The site on the bacterial glycerol operon regulatory protein posed a problem of mixed chemistry. A helical stretch displayed the nonpolar V70 and F73 directly beside the polar R71 and Q74, while a nearby strand and loop offered the acidic E59 and D26 and accessible backbone groups. A binder had to cover the greasy surface without stranding the polar groups around it. All structures and binding effects reported here were predicted, and none came from measurements.

Target sequence: MAAKATSSIQVITRVSRLLDTIAAHDEPVSLKTLAHTTSLHPSTAFRILASLIEHGFVERSSTGHYQLGVRLFQLSHCIHHRFDLRHETRPILERPHEPPAGKVSG

Starting nanobody: QVQLQESGGGLVQPGGSLRLSCAASGSEYPILSMGWYRQDPGKGRELVALIYSGGGPEYAGSVKGRFTISRDNAKNTVYLEMSSLKPEDTAVYYCNAITRVSVRGFEEFWGQGTQVTVSS

Backbone model:
Amino acid sequence: MAAKATSSIQVITRVSRLLDTIAAHDEPVSLKTLAHTTSLHPSTAFRILASLIEHGFVERSSTGHYQLGVRLFQLSHCIHHRFDLRHETRPILERPHEPPAGKVSG
Amino acid sequence: QVQLQESGGGLVQPGGSLRLSCAASGSEYPILSMGWYRQDPGKGRELVALIYSGGGPEYAGSVKGRFTISRDNAKNTVYLEMSSLKPEDTAVYYCNAITRVSVRGFEEFWGQGTQVTVSS
């Protein structure tokens, strides 16, 4: 019983390691590098990455390599918004587009 | 700079239907997600529906089965087909778009909002 529950937790561990590995790079990361760094068979890494892409946590670059997906960006807004919101107008969602009318050009 | 133009809001009776559209222009980068949020006065914005590039749509539980989001990539336009509308769907609906500007950089854009009023 514990082994099967650990196996279910292991899938989350593998996801976390893949995301951490992608996040550690300044450029999109190849499947080979991801599989090697996380000690996963390439086919296993590929299937997990495909699921992550389906849910927006990972995206493929034009070269077919892997980078962090837009859903992580959206989730991070919820974290900042939740703990810092008390009539603060600081850009919790990074809505730089609540424009002052006549928006200043940079 | 991405500009979002919403249309299609209005007044409708309960059980009625509306189609919202949102056209994105001025994007230098591929738009990775488009979607709709809504807001009642005095409340925060609530996700209604999202569609990712390369991913299936996601819906708030309160609208599943009644609303359908779709996207025309050639026009950079997202649509929200709303059916079986209820008074609680009354809100300002905001279009949202997110682009990737670097490996870890994203920019988020919002429309001005379009009012949907469901009233008997």

Residues were numbered sequentially along each chain, with no antibody numbering scheme. At the start, the binder's CDR1 and CDR2 lay against the target helix, and its CDR3 reached from that helix across the strands to the loop around target D26. Each mutant was made from, and compared with, the best design up to that point, called the reference.

## Mutant 1: R104Y and F106Y

Against the reference, R104Y with F106Y lost on predicted binding. In CDR3, binder R104 had formed a salt bridge with target D26 and hydrogen bonds to the backbone of A23 and H25, while binder F106 rested on target G69, V70 and F73. The mutant could not be placed reliably. Losing the charge or bringing a hydroxyl to a nonpolar patch could each have been responsible.

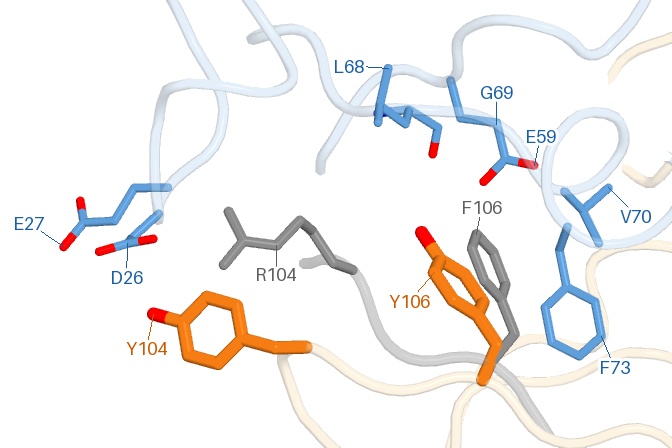
F106Y and R104Y laid onto the earlier pose near target D26, V70 and F73, with old side chains gray, new ones orange and target residues blue. These views use one predicted model apiece and draw its polar contacts as dashes; some don't hold up in repeat predictions, and the text doesn't count them.

## Mutant 2: G55A and R100H

The modelled binding of the mutant carrying G55A and R100H underperformed the reference. Binder G55 in CDR2 had only grazed target E54. Binder R100 in CDR3 had paired with target E59, lain along Q67 and hydrogen-bonded to the L68 backbone. No dependable pose emerged. Histidine, shorter and mostly neutral, seemed unlikely to reproduce those contacts, although the alanine could not be cleared of blame.

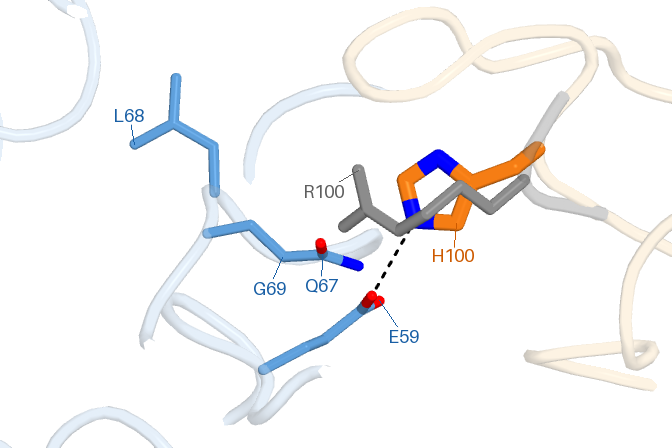
R100H beside target E59, Q67 and L68.

## Mutant 3: I98L and R100N

Given I98L and R100N, the binder was expected to bind the target worse. Binder I98 in CDR3 had sat against target V70, F73 and Q74. Leucine moved the side-chain branch point, while asparagine lacked the charge and reach that binder R100 had used at target E59. The pose was uncertain, and the two effects could not be separated.

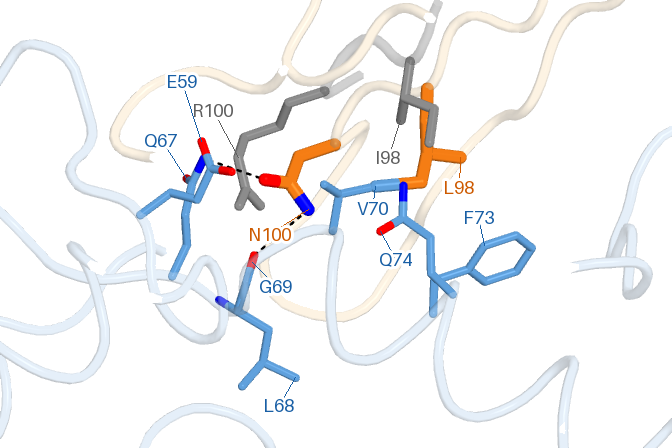
I98L and R100N with target E59, Q67, V70, F73 and Q74.

## Mutant 4: L50I and F106Q

Predicted binding after L50I and F106Q deteriorated. Binder L50 in CDR2 had touched target Q74, and binder F106 had covered the patch around target V70 and F73. No trustworthy complex was obtained. A polar amide was plausibly a poor substitute for the ring, but the reshaping at binder position 50 may also have mattered.

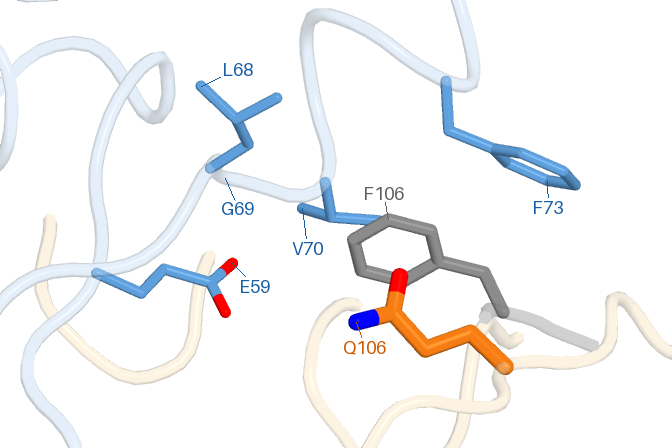
F106Q laid onto the earlier pose beside target G69, V70 and F73.

## Mutant 5: Y52M and R104N

With Y52M and R104N, the binder was predicted to bind more avidly, and this mutant became the reference. Binder Y52 in CDR2 had leaned on target V70 and R71 and hydrogen-bonded to Q74. In a shifted pose, methionine gave up that bond but lay against all of those residues.

Binder N104 lacked the arginine's salt bridge to target D26. It kept a hydrogen bond to the target H25 backbone, exchanged the one to A23 for bonds to the I22 and L68 backbone, and nestled against L68. A compact amide may have suited these backbone groups, and flexible methionine the helix surface, but neither mutation earned the credit alone.

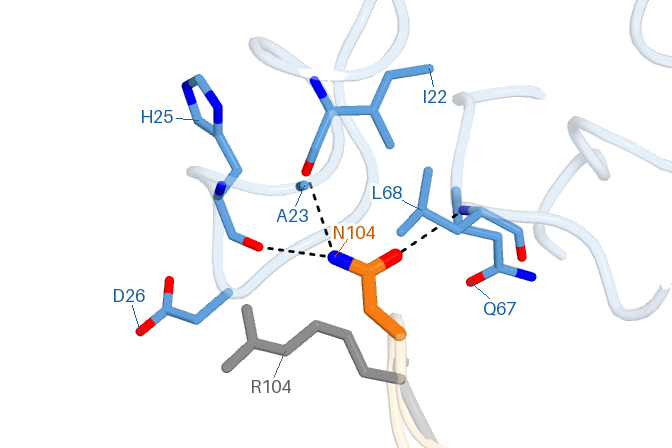
R104N among target I22, A23, H25, D26 and L68.

## Mutant 6: N104H

The complex formed with N104H was computed to be about as tight as the reference, which was retained. The pose moved, and binder H104 hydrogen-bonded to the backbone of target A23 and H25 and rested on A23, leaving I22 and L68. This suggested that more than one polar side chain could satisfy the backbone here.

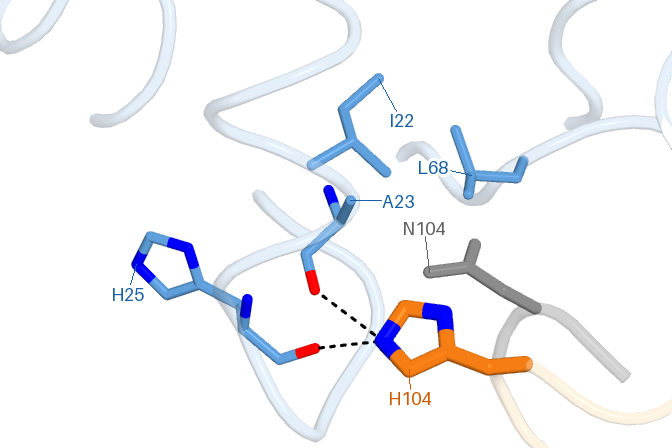
N104H near target I22, A23, H25 and L68, with the old binder laid onto the new pose.

## Mutant 7: R100Y

Against the reference, R100Y lost heavily on predicted binding. The mutant had no credible pose, and here a single mutation was responsible. Tyrosine could not form the salt bridge to target E59, and its rigid ring may have fitted poorly where the binder's arginine had extended along target Q67 to the L68 backbone.

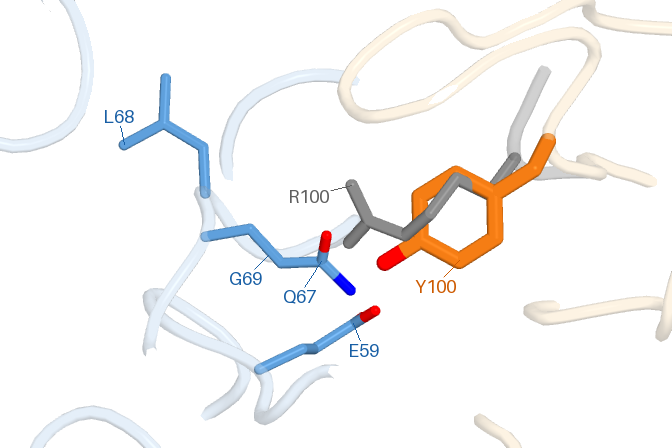
R100Y laid onto the earlier pose beside target E59, Q67 and L68.

## Mutant 8: I98V and F106I

The modelled binding of the mutant with I98V and F106I fell short of the reference. Binder I98 and F106 had both covered target V70 and F73, and the mutant's placement was unreliable. Both replacements were nonpolar but smaller, which suggested that greasiness was not enough without the volume or shape to match.

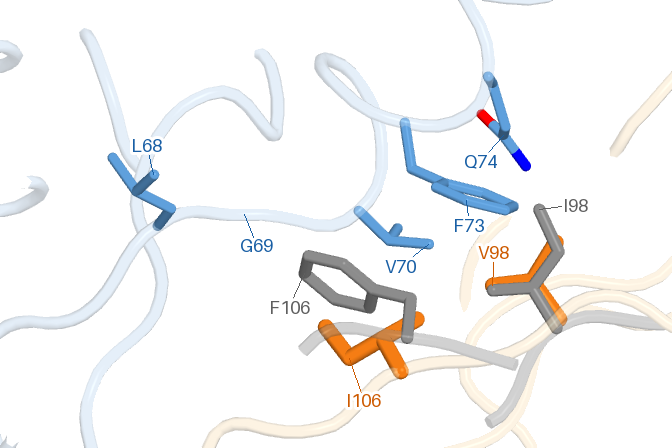
F106I and I98V laid onto the earlier pose near target V70, F73 and Q74.

## Mutant 9: L50V and R100Q

Given L50V and R100Q, the binder was expected to bind far worse. Binder L50 only brushed target Q74 in this reference, whereas binder R100 still engaged target E59, Q67 and L68. No convincing pose was found. Glutamine could donate hydrogen bonds but carried no charge, making it the likelier cause, though the valine was not tested separately.

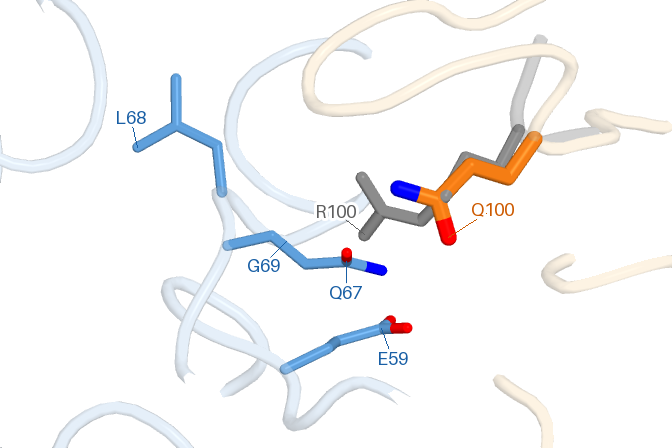
R100Q with target E59, Q67 and L68.

## Mutant 10: I98F

Predicted binding after I98F deteriorated sharply. Binder I98 had fitted against target V70, F73 and Q74, and with phenylalanine there the complex could not be modelled with any certainty. The ring was probably too bulky or the wrong shape for this space.

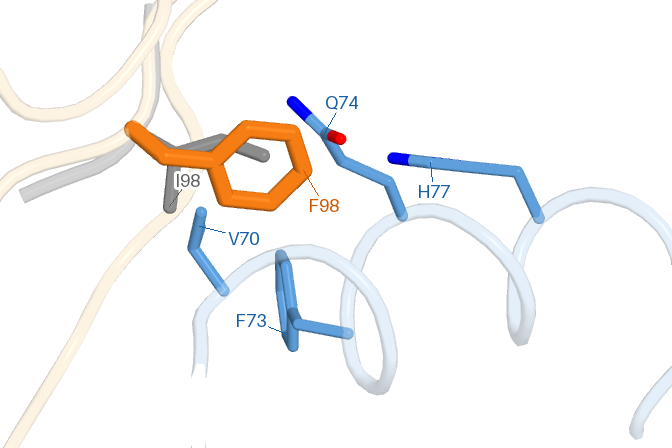
I98F laid onto the earlier pose beside target V70, F73, Q74 and H77.

## Mutant 11: E58W and R100S

With E58W and R100S, the binder was predicted to bind much as before, and the reference stood. Binder E58 in CDR2 lost its salt bridge to target R71, binder R100 lost its contacts with target E59, Q67 and L68, and neither replacement touched the target consistently.

The binder resettled, with its S33 and L50 against target Q74 and its I51 backbone hydrogen-bonded to that residue, while its M52 left target V70. These gains may have offset the losses. Binder R100 was therefore not indispensable in every setting.

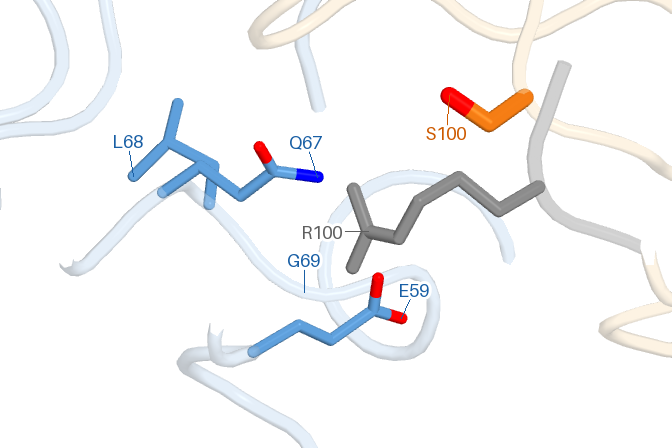
R100S near target E59, Q67 and L68.

## Mutant 12: R100P and F106H

The complex formed with R100P and F106H was computed to be far looser than the reference. Its geometry remained unresolved. Proline removed the charge facing target E59 and could have constrained the binder's CDR3, while histidine put a smaller, more polar ring over target V70 and F73. Either could have done the damage.

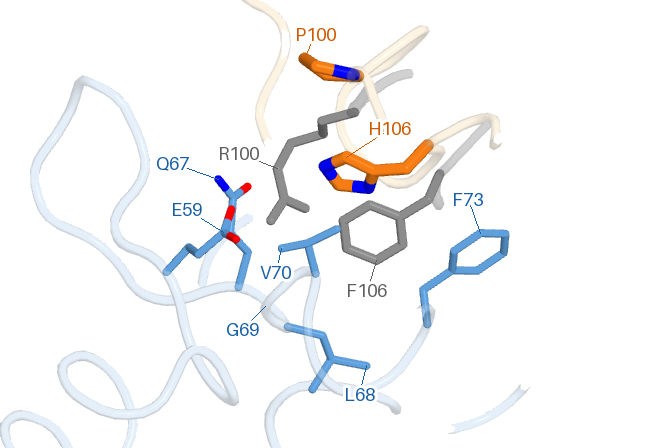
F106H and R100P laid onto the earlier pose near target E59, Q67, V70 and F73.

## Mutant 13: S33L

Against the reference, S33L tied on predicted binding and was not carried forward. Binder S33 in CDR1 had hydrogen-bonded to target Q74, whereas leucine lay against V70 and Q74. As the pose adjusted, binder L50 gained contact with target Q74 and binder M52 lost target R71. Added packing apparently balanced what was given up.

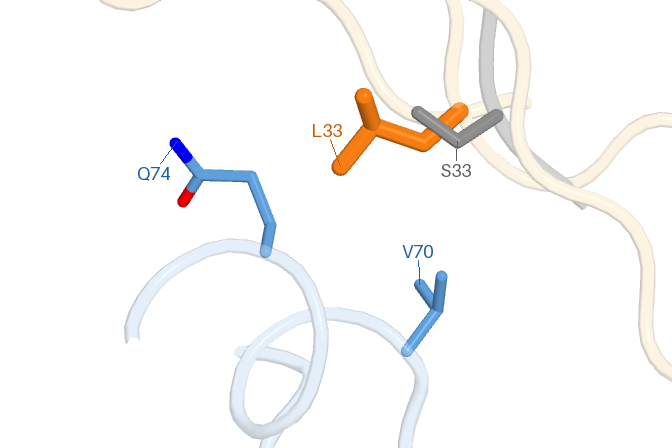
S33L beside target V70 and Q74.

## Mutant 14: I98L

The I98L mutant's modelled binding underperformed the reference. Binder L98 still touched target V70 and F73 but no longer Q74. The pose shifted, breaking the hydrogen bond from binder S33 to target Q74 and separating binder M52 and E58 from target R71. Since leucine and isoleucine are isomers, the result pointed to shape: different branching seemed to unsettle the neighbouring loops.

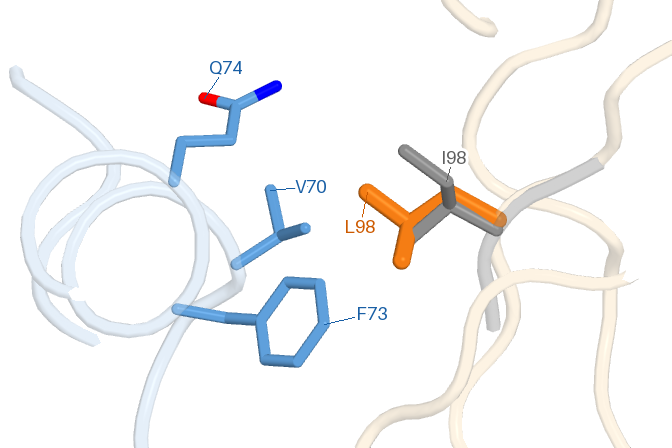
I98L with target V70, F73 and Q74, the old binder laid onto the new pose.

## Mutant 15: N104I

Given N104I, the binder was expected to bind the target worse. Binder N104 had hydrogen-bonded to the backbone of target I22, H25 and L68, which an isoleucine side chain could not do, and no reliable pose resulted. Together with the tolerated histidine, this implied a need for hydrogen-bonding ability at this position.

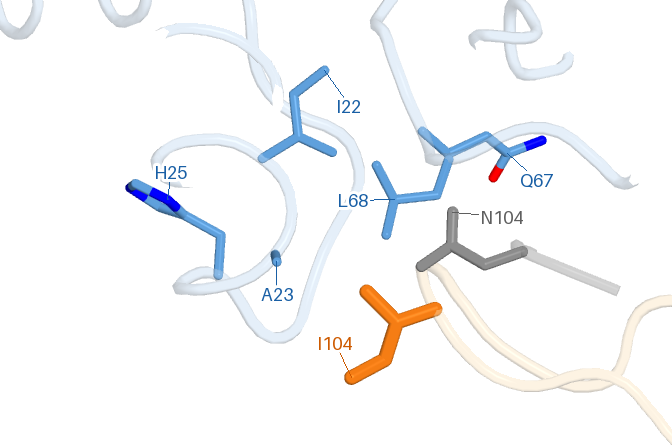
N104I near target I22, H25 and L68.

## Mutant 16: V103G and G105R

Predicted binding after V103G and G105R improved, and this mutant became the reference. In CDR3, binder V103 had rested on target D26, E27 and P28, while the glycine only skimmed D26, P28 and Q67. Binder position 105 made no lasting contact before or after. The pose changed, but the contacts did not explain the gain. Altered loop flexibility or added positive charge near an acidic target loop were possibilities only.

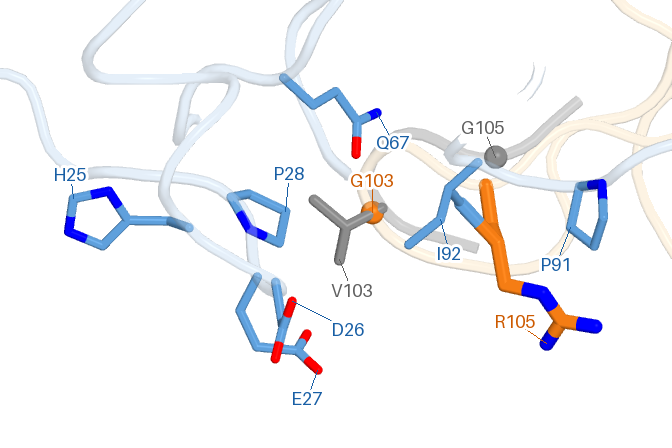
V103G and G105R with target D26, E27, P28 and Q67.

## Mutant 17: E58I

With E58I, the binder was predicted to bind far more avidly, making this mutant the reference. Binder I58 gave up the salt bridge to target R71 and made only glancing contact with C78. The gains appeared elsewhere as the binder repositioned. Its S33 settled against target Q74, its I51 backbone hydrogen-bonded to Q74, and its framework Y37 moved its hydrogen bond from target Q74 to H77. Binder M52 left target V70, and binder I98 left target Q74.

The same gains at binder S33 and I51 had accompanied E58W in mutant 11. The salt bridge may thus have held the binder in a less favorable position, and removing it may have masked a cost of R100S in that earlier tie.

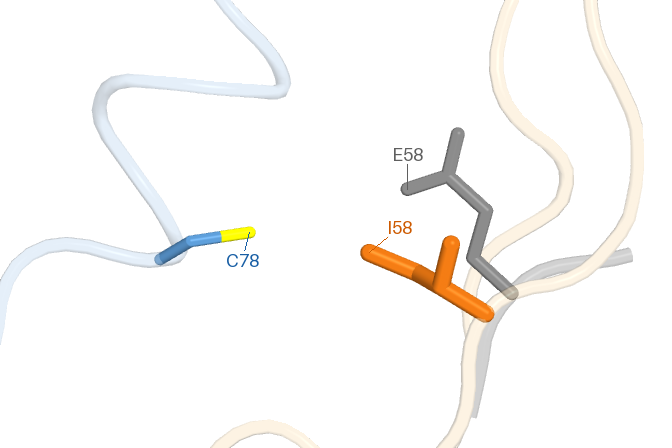
E58I near target C78, with the old binder laid onto the new pose.

## Mutant 18: G54M

The complex formed with G54M was computed to be looser than the reference. Binder G54 in CDR2 had lain lightly against target E54, H55, G56 and R71, whereas methionine just reached target I53. In the altered pose, binder M52 lost target L75, and binder S53 lost both its packing and its backbone hydrogen bond with target R71. The side chain probably kept CDR2 from approaching as closely.

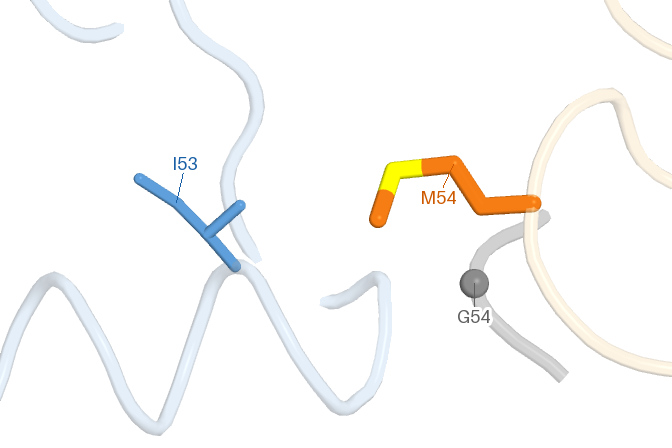
G54M near target I53, with the old binder laid onto the new pose.

## Mutant 19: R100Y and F106L

Against the reference, R100Y with F106L lost by a wide margin on predicted binding. Binder R100 had still engaged target E59, Q67 and L68, and binder F106 target V70 and F73. The mutant could not be positioned reliably. R100Y alone had been very costly in an earlier reference, so the result said little about the leucine.

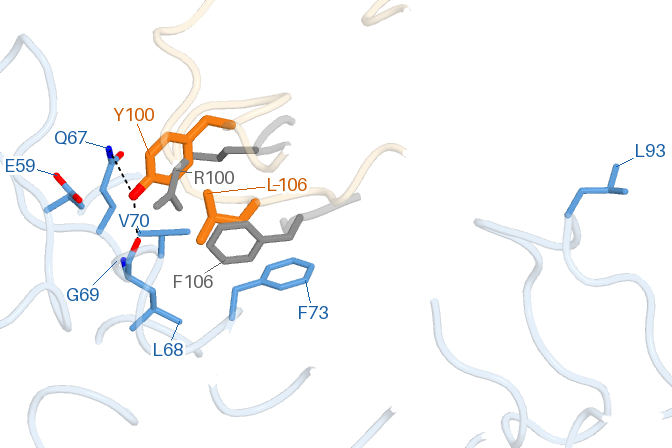
R100Y and F106L with target E59, Q67, L68, V70 and F73.

## The resulting design

The best design overall was mutant 17, which carried Y52M, E58I, V103G, R104N and G105R. Its interface was modelled with confidence, and its predicted binding was far better than that of the starting nanobody.

Final sequence: QVQLQESGGGLVQPGGSLRLSCAASGSEYPILSMGWYRQDPGKGRELVALIMSGGGPIYAGSVKGRFTISRDNAKNTVYLEMSSLKPEDTAVYYCNAITRVSGNRFEEFWGQGTQVTVSS

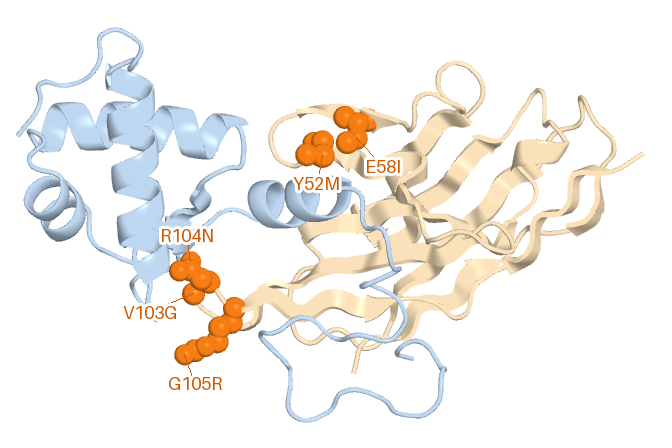
The whole final complex, with the target pale blue, the binder pale orange and side chains that differ from the start as orange spheres.

## What the predictions favored

Over target V70 and F73, the predictions favored closely fitted nonpolar side chains. Isoleucine at binder position 98 outperformed both leucine and phenylalanine. Every mutant that replaced binder F106 fared worse, although each carried a second mutation.

At the target's strands and adjoining loop, they favored polar partners. Arginine at binder position 100 served target E59, Q67 and L68, and its replacement broke even only as serine alongside E58W. Binder position 104 was suited by asparagine or histidine, which hydrogen-bonded to target backbone, and not by isoleucine. A salt bridge to target D26 was unnecessary.

Along target R71, Q74, L75 and H77, they favored a close approach, with binder M52 packing on the helix and hydrogen bonds coming from binder S33, Y37 and the backbone of I51 and S53. That arrangement went with isoleucine at binder position 58 and glycine at 54. The features to avoid were bulk at binder position 54, a reshaped side chain at 98 and, despite its attractive pairing with target R71, glutamate at 58.